# Antibody replacements against an OB-fold protein

The target is a bacterial OB-fold nucleic acid binding domain-containing protein.

Target sequence, whose residues carry no prefix: MFIQIDQLKRIRTKNGQNMAFITLNDGLNNLDGVVFPDAYKKFEIYLNKTDTLIVKGKFEYRNNKKQLIINQIESVASFESNKLA

Starting antibody Fv, with heavy (H:) and light (L:) chains each numbered sequentially: VH: EVQLQESGPSLVKPSQTLSLTCSVTGDSSSRKVLSWIRKFPGNKLEYMGYIFSNDYTGYHPSLKSRISITRDTSKNQHYLQLSSVTTEDTATYYCANLDNTYWGEGTLVTVSA VL: DIVLTQSPATLSVTPGDSVSLSCRASQSVSEDLHWYQQKSHESPRLLIKYASSLASGIPSRFSGSGSGTDFTLSINSVETEDFGMYFCQQNVDEIDTFGGGTKLEIK

Computed backbone of the complex, before any changes:
Amino acid sequence: MFIQIDQLKRIRTKNGQNMAFITLNDGLNNLDGVVFPDAYKKFEIYLNKTDTLIVKGKFEYRNNKKQLIINQIESVASFESNKLA
Amino acid sequence: EVQLQESGPSLVKPSQTLSLTCSVTGDSSSRKVLSWIRKFPGNKLEYMGYIFSNDYTGYHPSLKSRISITRDTSKNQHYLQLSSVTTEDTATYYCANLDNTYWGEGTLVTVSA
Amino acid sequence: DIVLTQSPATLSVTPGDSVSLSCRASQSVSEDLHWYQQKSHESPRLLIKYASSLASGIPSRFSGSGSGTDFTLSINSVETEDFGMYFCQQNVDEIDTFGGGTKLEIK
Repeated sequence: MFIQIDQLKRIRTKNGQNMAFITLNDGLNNLDGVVFPDAYKKFEIYLNKTDTLIVKGKFEYRNNKKQLIINQIESVASFESNKLA
Repeated sequence: EVQLQESGPSLVKPSQTLSLTCSVTGDSSSRKVLSWIRKFPGNKLEYMGYIFSNDYTGYHPSLKSRISITRDTSKNQHYLQLSSVTTEDTATYYCANLDNTYWGEGTLVTVSA
Repeated sequence: DIVLTQSPATLSVTPGDSVSLSCRASQSVSEDLHWYQQKSHESPRLLIKYASSLASGIPSRFSGSGSGTDFTLSINSVETEDFGMYFCQQNVDEIDTFGGGTKLEIK
């Protein structure tokens, strides 16, 4: 899905790994997202971007609140370049 | 647009609990996430902690034993409590969204006998 | 903790001068270094995000550079409205830290 990051908070887990909480804007709605440590290591460079991003993941409920567990991130520019190549 | 406004007492006695409220209007993302920052005399800024939309909180290590950040989403309010204050807690207290693009006006809290 | 050291502590200039403010980190913060302005009786205002990206609504006379541990805020042709405090801030860790500030004052 195509999104922009509104708010981001980097978190250190109990085991000392890095992850992030984010709020996302898909053009219509805001929703919560989480980037767990494995995804954070792979994709942290995209978390500093203000550009539109493409994210993949699955929705989960925690305390009756919906959140997107993000496991893949690309920039729109990288995605378009790969399509043309 | 987002507006943030701090409120609470301007004078607190040593050993008491400092309690502040941040009222949020506008952007729905700011109703769920907030940080508290303070500015000491001499212009030093300290990030005190935050609360995220999933109720997870993070606190400055030096404050962990006496700080609490909470919210009431039905009132669009966030709360800071700092227990056992000393004169070293005298500062202007701000609330801000997590990326620090919107700040409240700040409220001066003086800790004095 | 990551310590941010700003220099100089005070910078006295005449409007029209160009200036550079330094921020040094005790360990690498990559590009997660941000700059704020605070004028008297106002709240801080974000100027530069991620070392070099101008925040929305900030005049182009402000610019930022650097990566890792050494960062610079530059103001080309200082205007009277620019006098005040300037802070750097890192958010590499869960808890941000701020530099001690540079006061930009009229000569």

All structures and outcomes here are computed predictions, not experimental measurements.

## Trial 1: arginine in place of L:Val92

Problem: L:Val92, in CDR-L3, only grazes the target's Arg10. Does arginine here improve the predicted fit?

Solution: Yes, predicted binding improves. L:Arg92 forms a salt bridge with Glu44 on a target helix, which apparently outweighs lying near the like charge of Arg10. This becomes the working design.

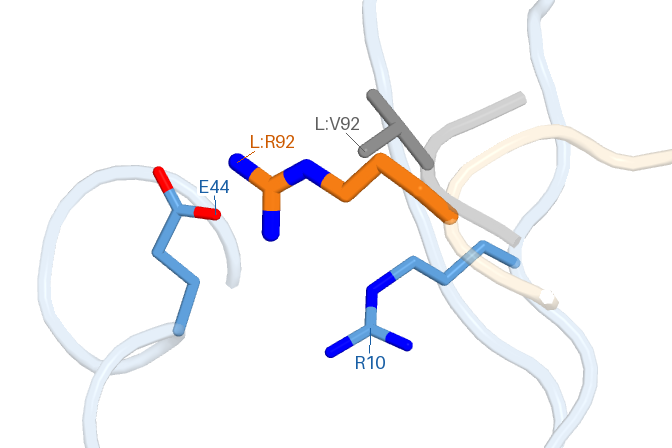
Arginine (orange) in place of L:Val92 (gray), with the target's Arg10 and Glu44 (blue). Each close-up shows one of several predicted models, with close polar atoms joined by dashes; only those that persist from model to model count as bonds in the text.

## Trial 2: glutamine in place of L:Arg92

Problem: L:Arg92 pairs with Glu44 and sits near Arg10. What is the predicted consequence of glutamine here?

Solution: Reduced binding is predicted, so arginine stays. Glutamine merely brushes Arg10, and H:Leu98 stops packing against Gln7. Relief from repulsion seems not to repay the lost salt bridge.

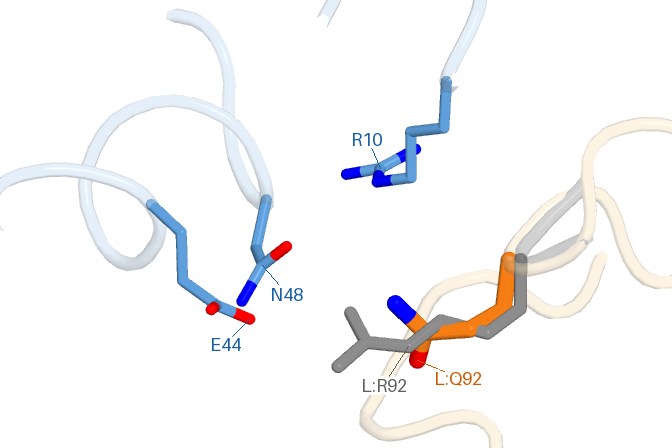
Glutamine in place of L:Arg92, with Arg10, Glu44 and Asn48.

## Trial 3: isoleucine in place of H:Ser29, asparagine in place of H:Asp99

Problem: H:Ser29, in CDR-H1, lightly touches Asp6 and Asn30. H:Asp99, in CDR-H3, rests against Gln7 and hydrogen-bonds to it through backbone and side chain. How do these replacements affect predicted affinity?

Solution: Predicted affinity falls sharply, and both are discarded. The variant cannot be placed reliably on the target, so there are no contacts to explain why.

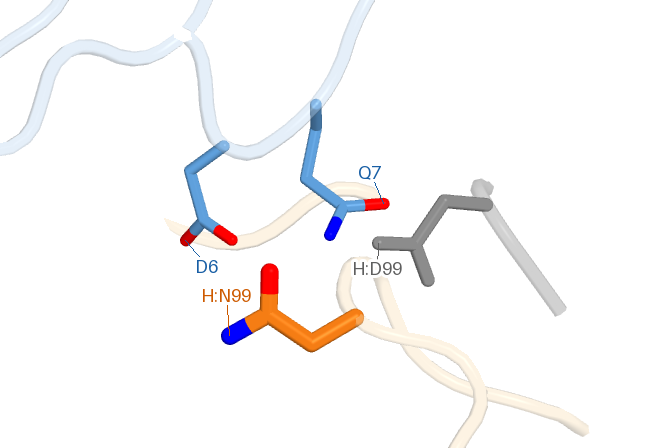
Asparagine in place of H:Asp99, overlaid on the earlier pose, with Asp6 and Gln7.

## Trial 4: tryptophan in place of H:Phe52, asparagine in place of H:Asp99

Problem: H:Phe52, in CDR-H2, lies against the strand residues Lys9, Phe21, Ile22 and Thr23, while H:Asp99 holds Gln7. What is the pair's impact on modelled binding strength?

Solution: Modelled strength drops steeply, again without a trustworthy pose, and neither is kept. Suspicion falls on H:Asn99, shared with trial 3, but it is never tested alone, and tryptophan may also be too bulky.

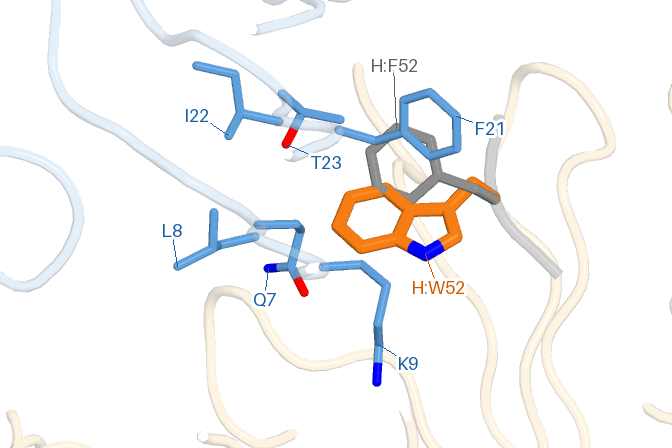
Tryptophan in place of H:Phe52, overlaid on the earlier pose, with Lys9, Phe21, Ile22 and Thr23.

## Trial 5: glutamine in place of H:Val33, glycine in place of H:Asp55

Problem: H:Val33, in CDR-H1, packs against Gln7, and H:Asp55, in CDR-H2, now just grazes Lys65. Do these replacements improve predicted complementarity?

Solution: Yes, predicted binding improves, and both join the working design. H:Gln33 keeps the packing and adds a hydrogen bond to Thr23, which valine cannot make. H:Gly55 has no lasting contact, and H:Ser53 loses its backbone bond to Lys65. The new bond may help, but neither replacement is isolated.

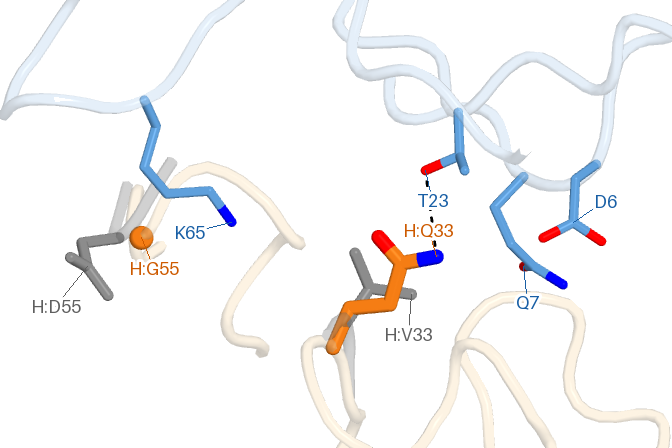
Glutamine in place of H:Val33 and glycine in place of H:Asp55, with Gln7, Thr23 and Lys65.

## Trial 6: serine in place of H:Asp99, tyrosine in place of L:Asp32

Problem: H:Asp99 bonds to Gln7, and L:Asp32, in CDR-L1, forms a salt bridge with Arg10. What follows for predicted binding?

Solution: Weaker binding is predicted, and both aspartates stay. The pose shifts: H:Ser99 has no stable contact, L:Tyr32 lies against Met1 and Phe59, and the bridge from L:Arg92 to Glu44 disappears. Removing two polar anchors together probably lets the antibody slip.

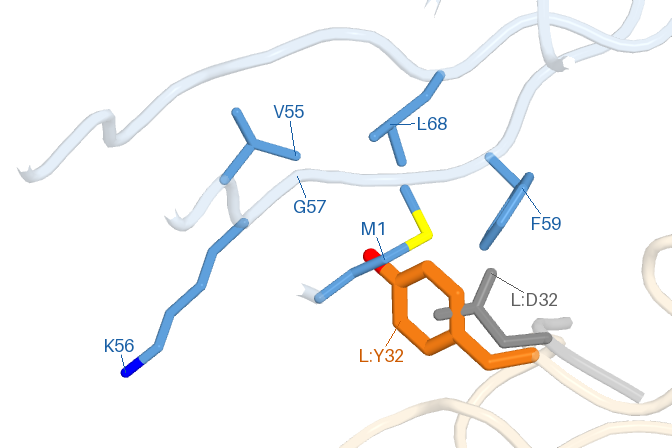
Tyrosine in place of L:Asp32, with the old binder overlaid on the new pose, near Met1 and Phe59.

## Trial 7: aspartate in place of H:Ser53, isoleucine in place of H:Leu98

Problem: H:Ser53, in CDR-H2, hydrogen-bonds to the target's Asp32, and H:Leu98, in CDR-H3, leans on Gln7. What happens to computed affinity?

Solution: Computed affinity decreases, and the pair is dropped. H:Asp53 gains a salt bridge and backbone bond to Lys65 but presses against the target's Asp32. H:Ile98 still meets Gln7, while H:Ser29 loses a bond to Asp6. Repulsion between the aspartates is a plausible, unisolated cause.

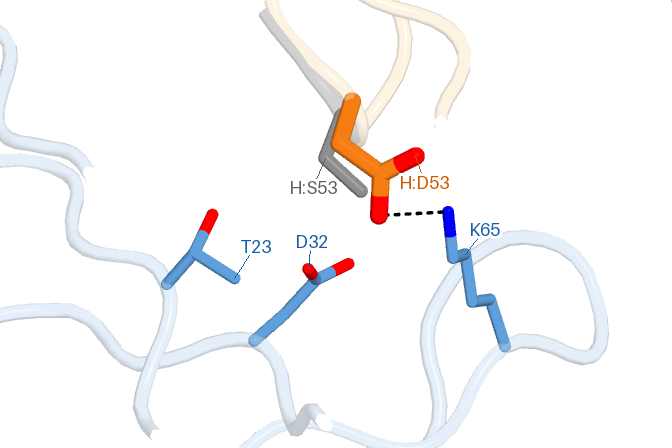
Aspartate in place of H:Ser53, with the target's Thr23, Asp32 and Lys65.

## Trial 8: valine in place of H:Tyr56, leucine in place of L:Asp32

Problem: H:Tyr56, in CDR-H2, covers Ile11 and Phe21, and L:Asp32 pairs with Arg10. How does predicted binding strength respond?

Solution: Predicted strength decreases, so neither is retained. Valine reaches only Phe21. Leucine touches Arg10 and Asn48 but offers no countercharge. L:Arg92 leaves Glu44 for the vicinity of positive Arg12, and H:Phe52 loses Lys9. Both lost pairing and thinner packing could contribute.

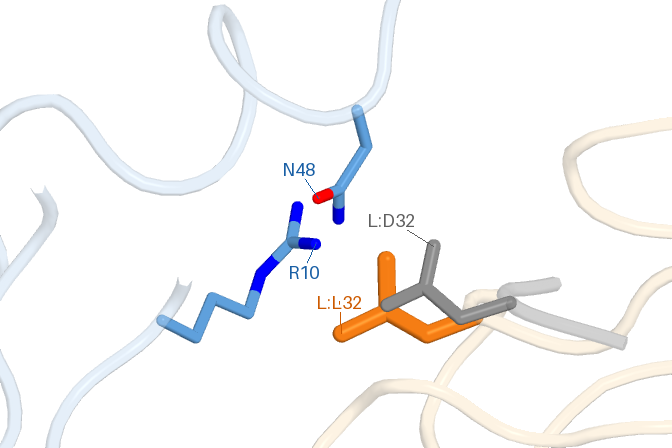
Leucine in place of L:Asp32, with Arg10 and Asn48.

## Trial 9: glutamate in place of H:Gln33, tyrosine in place of L:Arg92

Problem: H:Gln33 contacts Gln7 and bonds to Thr23, while L:Arg92 bridges to Glu44. Does the predicted fit improve with these replacements?

Solution: No, predicted binding worsens, and the working design stands. H:Glu33 keeps Gln7 but loses the Thr23 bond, which H:Ser53 picks up. L:Tyr92 only skims Arg10. Losing the Glu44 bridge fits trial 2, though glutamate may share the cost.

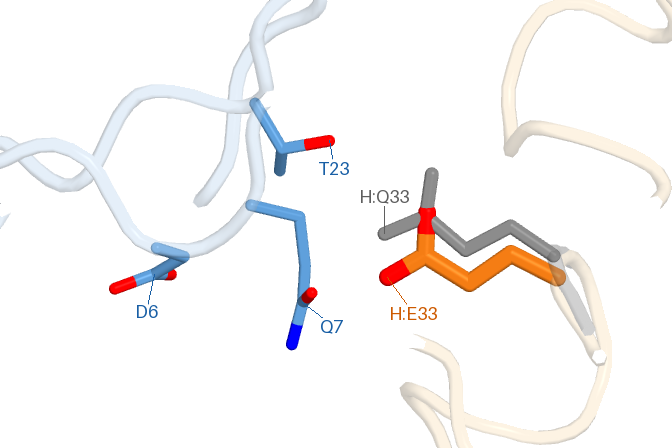
Glutamate in place of H:Gln33, with Asp6, Gln7 and Thr23.

## Trial 10: histidine in place of H:Tyr50

Problem: H:Tyr50, in CDR-H2, lies against Lys9. What does histidine mean for modelled binding?

Solution: Modelled binding is reduced, so tyrosine stays. Histidine still touches Lys9, leaving the result unexplained by contacts. Tyrosine's larger, electron-rich ring may better suit a lysine.

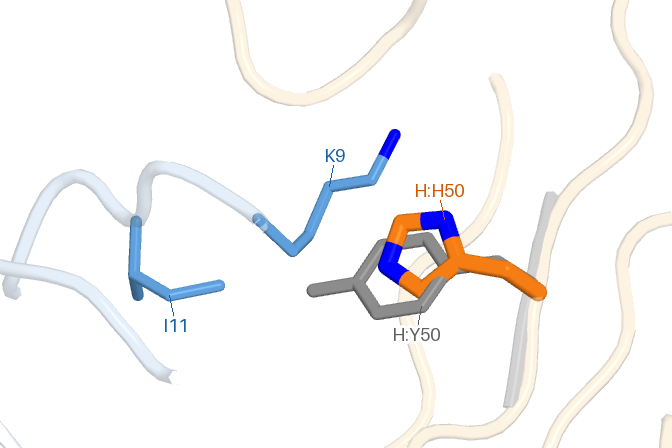
Histidine in place of H:Tyr50, with Lys9 and Ile11.

## Trial 11: tyrosine in place of H:Phe52

Problem: H:Phe52 now packs against Lys9, Phe21 and Ile22. How does adding a hydroxyl affect predicted affinity?

Solution: Predicted affinity decreases greatly, and phenylalanine remains. Tyrosine hydrogen-bonds to the backbone of Ile22 and Gly33 but keeps its packing only with Phe21. H:Gln33 also stops packing against Gln7. Accommodating the hydroxyl probably displaces a snug ring, at a cost the new bonds cannot repay.

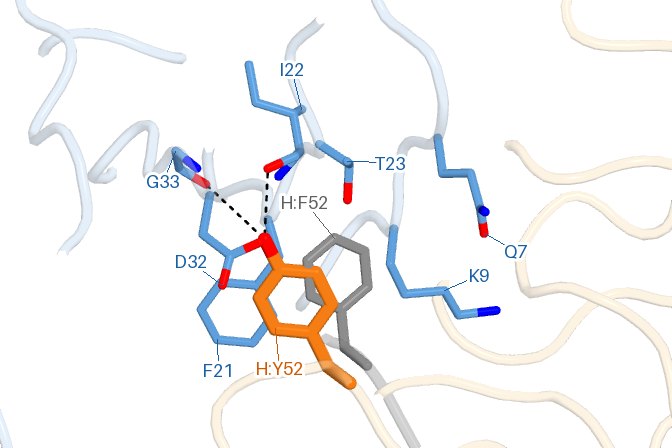
Tyrosine in place of H:Phe52, with Lys9, Phe21, Ile22 and Gly33.

## Trial 12: aspartate in place of H:Thr101, arginine in place of L:Glu31

Problem: Neither H:Thr101, in CDR-H3, nor L:Glu31, in CDR-L1, touches the target consistently. What is their replacements' impact on computed binding strength?

Solution: Computed strength increases, and both enter the working design. Neither new residue makes lasting contact, but H:Lys32 gains a salt bridge with Asp6 and packs against Gln7. Meanwhile H:Ser29 loses its Asp6 bond, H:Gln33 loses its Gln7 packing and Thr23 bond, and H:Arg31 nears positive Lys65. The benefit seems indirect and cannot be assigned to either replacement.

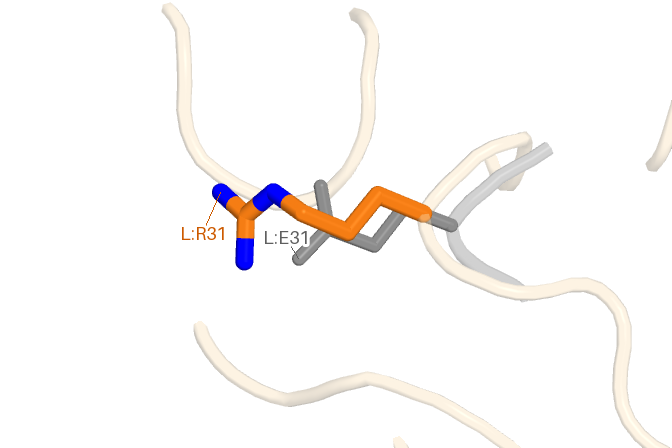
Arginine in place of L:Glu31, with no target residue near enough to draw.

## Trial 13: histidine in place of L:Tyr50

Problem: L:Tyr50, in CDR-L2, rests on the target loop at Asn48 and Thr50. Does histidine improve predicted complementarity?

Solution: No, predicted binding is essentially unchanged, and tyrosine stays. Histidine keeps Asn48 and bonds to its backbone, perhaps offsetting the lost Thr50 contact.

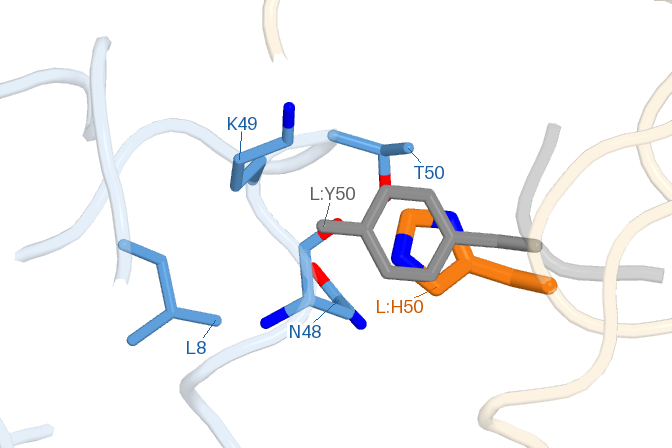
Histidine in place of L:Tyr50, with Asn48, Lys49 and Thr50.

## Trial 14: tryptophan in place of H:Tyr56

Problem: H:Tyr56 covers Ile11 and Phe21. What is the expected binding consequence of a larger ring?

Solution: Binding is expected to be about the same, and tyrosine is retained. Tryptophan meets only Phe21, so the Ile11 contact appears dispensable, at least with a broad ring here.

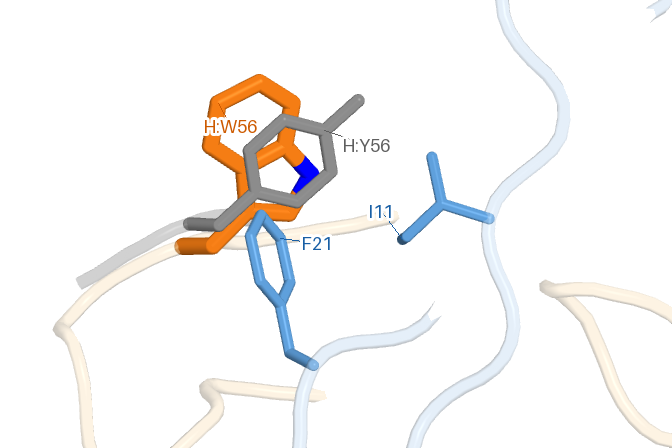
Tryptophan in place of H:Tyr56, with Ile11 and Phe21.

## Trial 15: aspartate in place of L:Asn91

Problem: L:Asn91, in CDR-L3, brushes Arg10. What does aspartate do to predicted affinity?

Solution: Predicted affinity increases, and the working design takes it. L:Asp91 only grazes Arg10 and Lys49, but H:Asp99 now forms a salt bridge with Lys49, and L:Tyr50 bonds to that lysine's backbone. The added negative charge may draw Lys49 toward these partners.

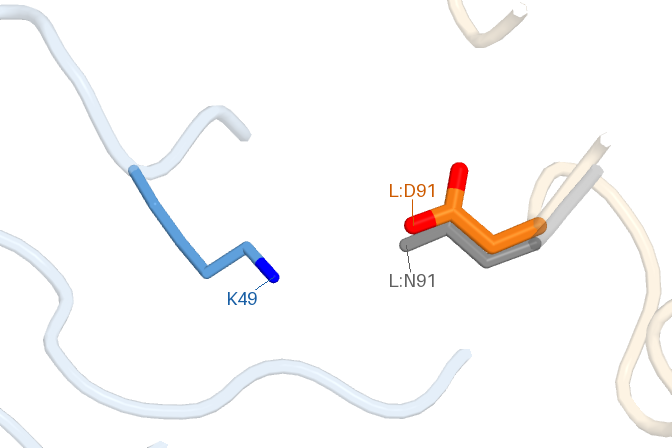
Aspartate in place of L:Asn91, with the target's Lys49.

## Trial 16: serine in place of L:Asp32, alanine in place of L:Tyr50

Problem: L:Asp32 pairs with Arg10, while L:Tyr50 lies against Asn48 and Thr50 and bonds to the Lys49 backbone. How does modelled binding strength respond?

Solution: Modelled strength decreases sharply, and both are discarded. Serine hydrogen-bonds to Arg10 and L:Asp91 takes over the salt bridge, but alanine scarcely reaches Thr50, and H:Asn100 loses a bond to Asp6. Since Arg10 stays paired, the missing ring is the likelier cause, though it is not isolated.

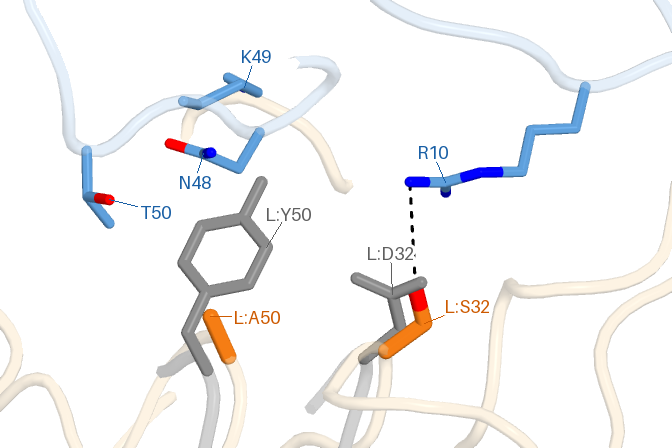
Serine in place of L:Asp32 and alanine in place of L:Tyr50, with Arg10, Asn48, Lys49 and Thr50.

## The resulting design and what the target favors

The best design, from trial 15, carries H:Gln33, H:Gly55, H:Asp101, L:Arg31, L:Asp91 and L:Arg92. It is predicted to bind far better than the start, with a confidently modelled interface.

Final sequence: VH: EVQLQESGPSLVKPSQTLSLTCSVTGDSSSRKQLSWIRKFPGNKLEYMGYIFSNGYTGYHPSLKSRISITRDTSKNQHYLQLSSVTTEDTATYYCANLDNDYWGEGTLVTVSA VL: DIVLTQSPATLSVTPGDSVSLSCRASQSVSRDLHWYQQKSHESPRLLIKYASSLASGIPSRFSGSGSGTDFTLSINSVETEDFGMYFCQQDRDEIDTFGGGTKLEIK

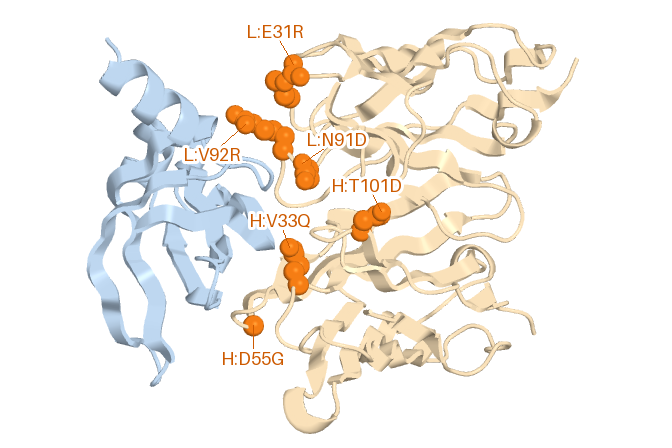
The final complex, with the target pale blue, the binder pale orange and side chains that differ from the start as orange spheres.

The predictions favor aromatic packing on the target's strands: phenylalanine at H:52 across Gln7 to Lys9 and Phe21 to Thr23, tyrosine at H:50 against Lys9, and tyrosine or tryptophan at H:56 against Phe21. The Asn48 to Thr50 loop accepts tyrosine or histidine at L:50.

Around these rings, they favor matched charges. L:Asp96 meets Lys9, L:Asp32 meets Arg10, and H:Asp99 meets Lys49, apparently helped by L:Asp91. L:Arg92, H:Lys32 and H:Arg31 answer the target's Glu44, Asp6 and Asp32, respectively.

The predictions argue against tyrosine at H:52, histidine at H:50 and a neutral residue at L:92. On evidence from paired replacements only, they also suggest avoiding an acid at H:53, alanine at L:50, and the loss of aspartate at H:99 or L:32.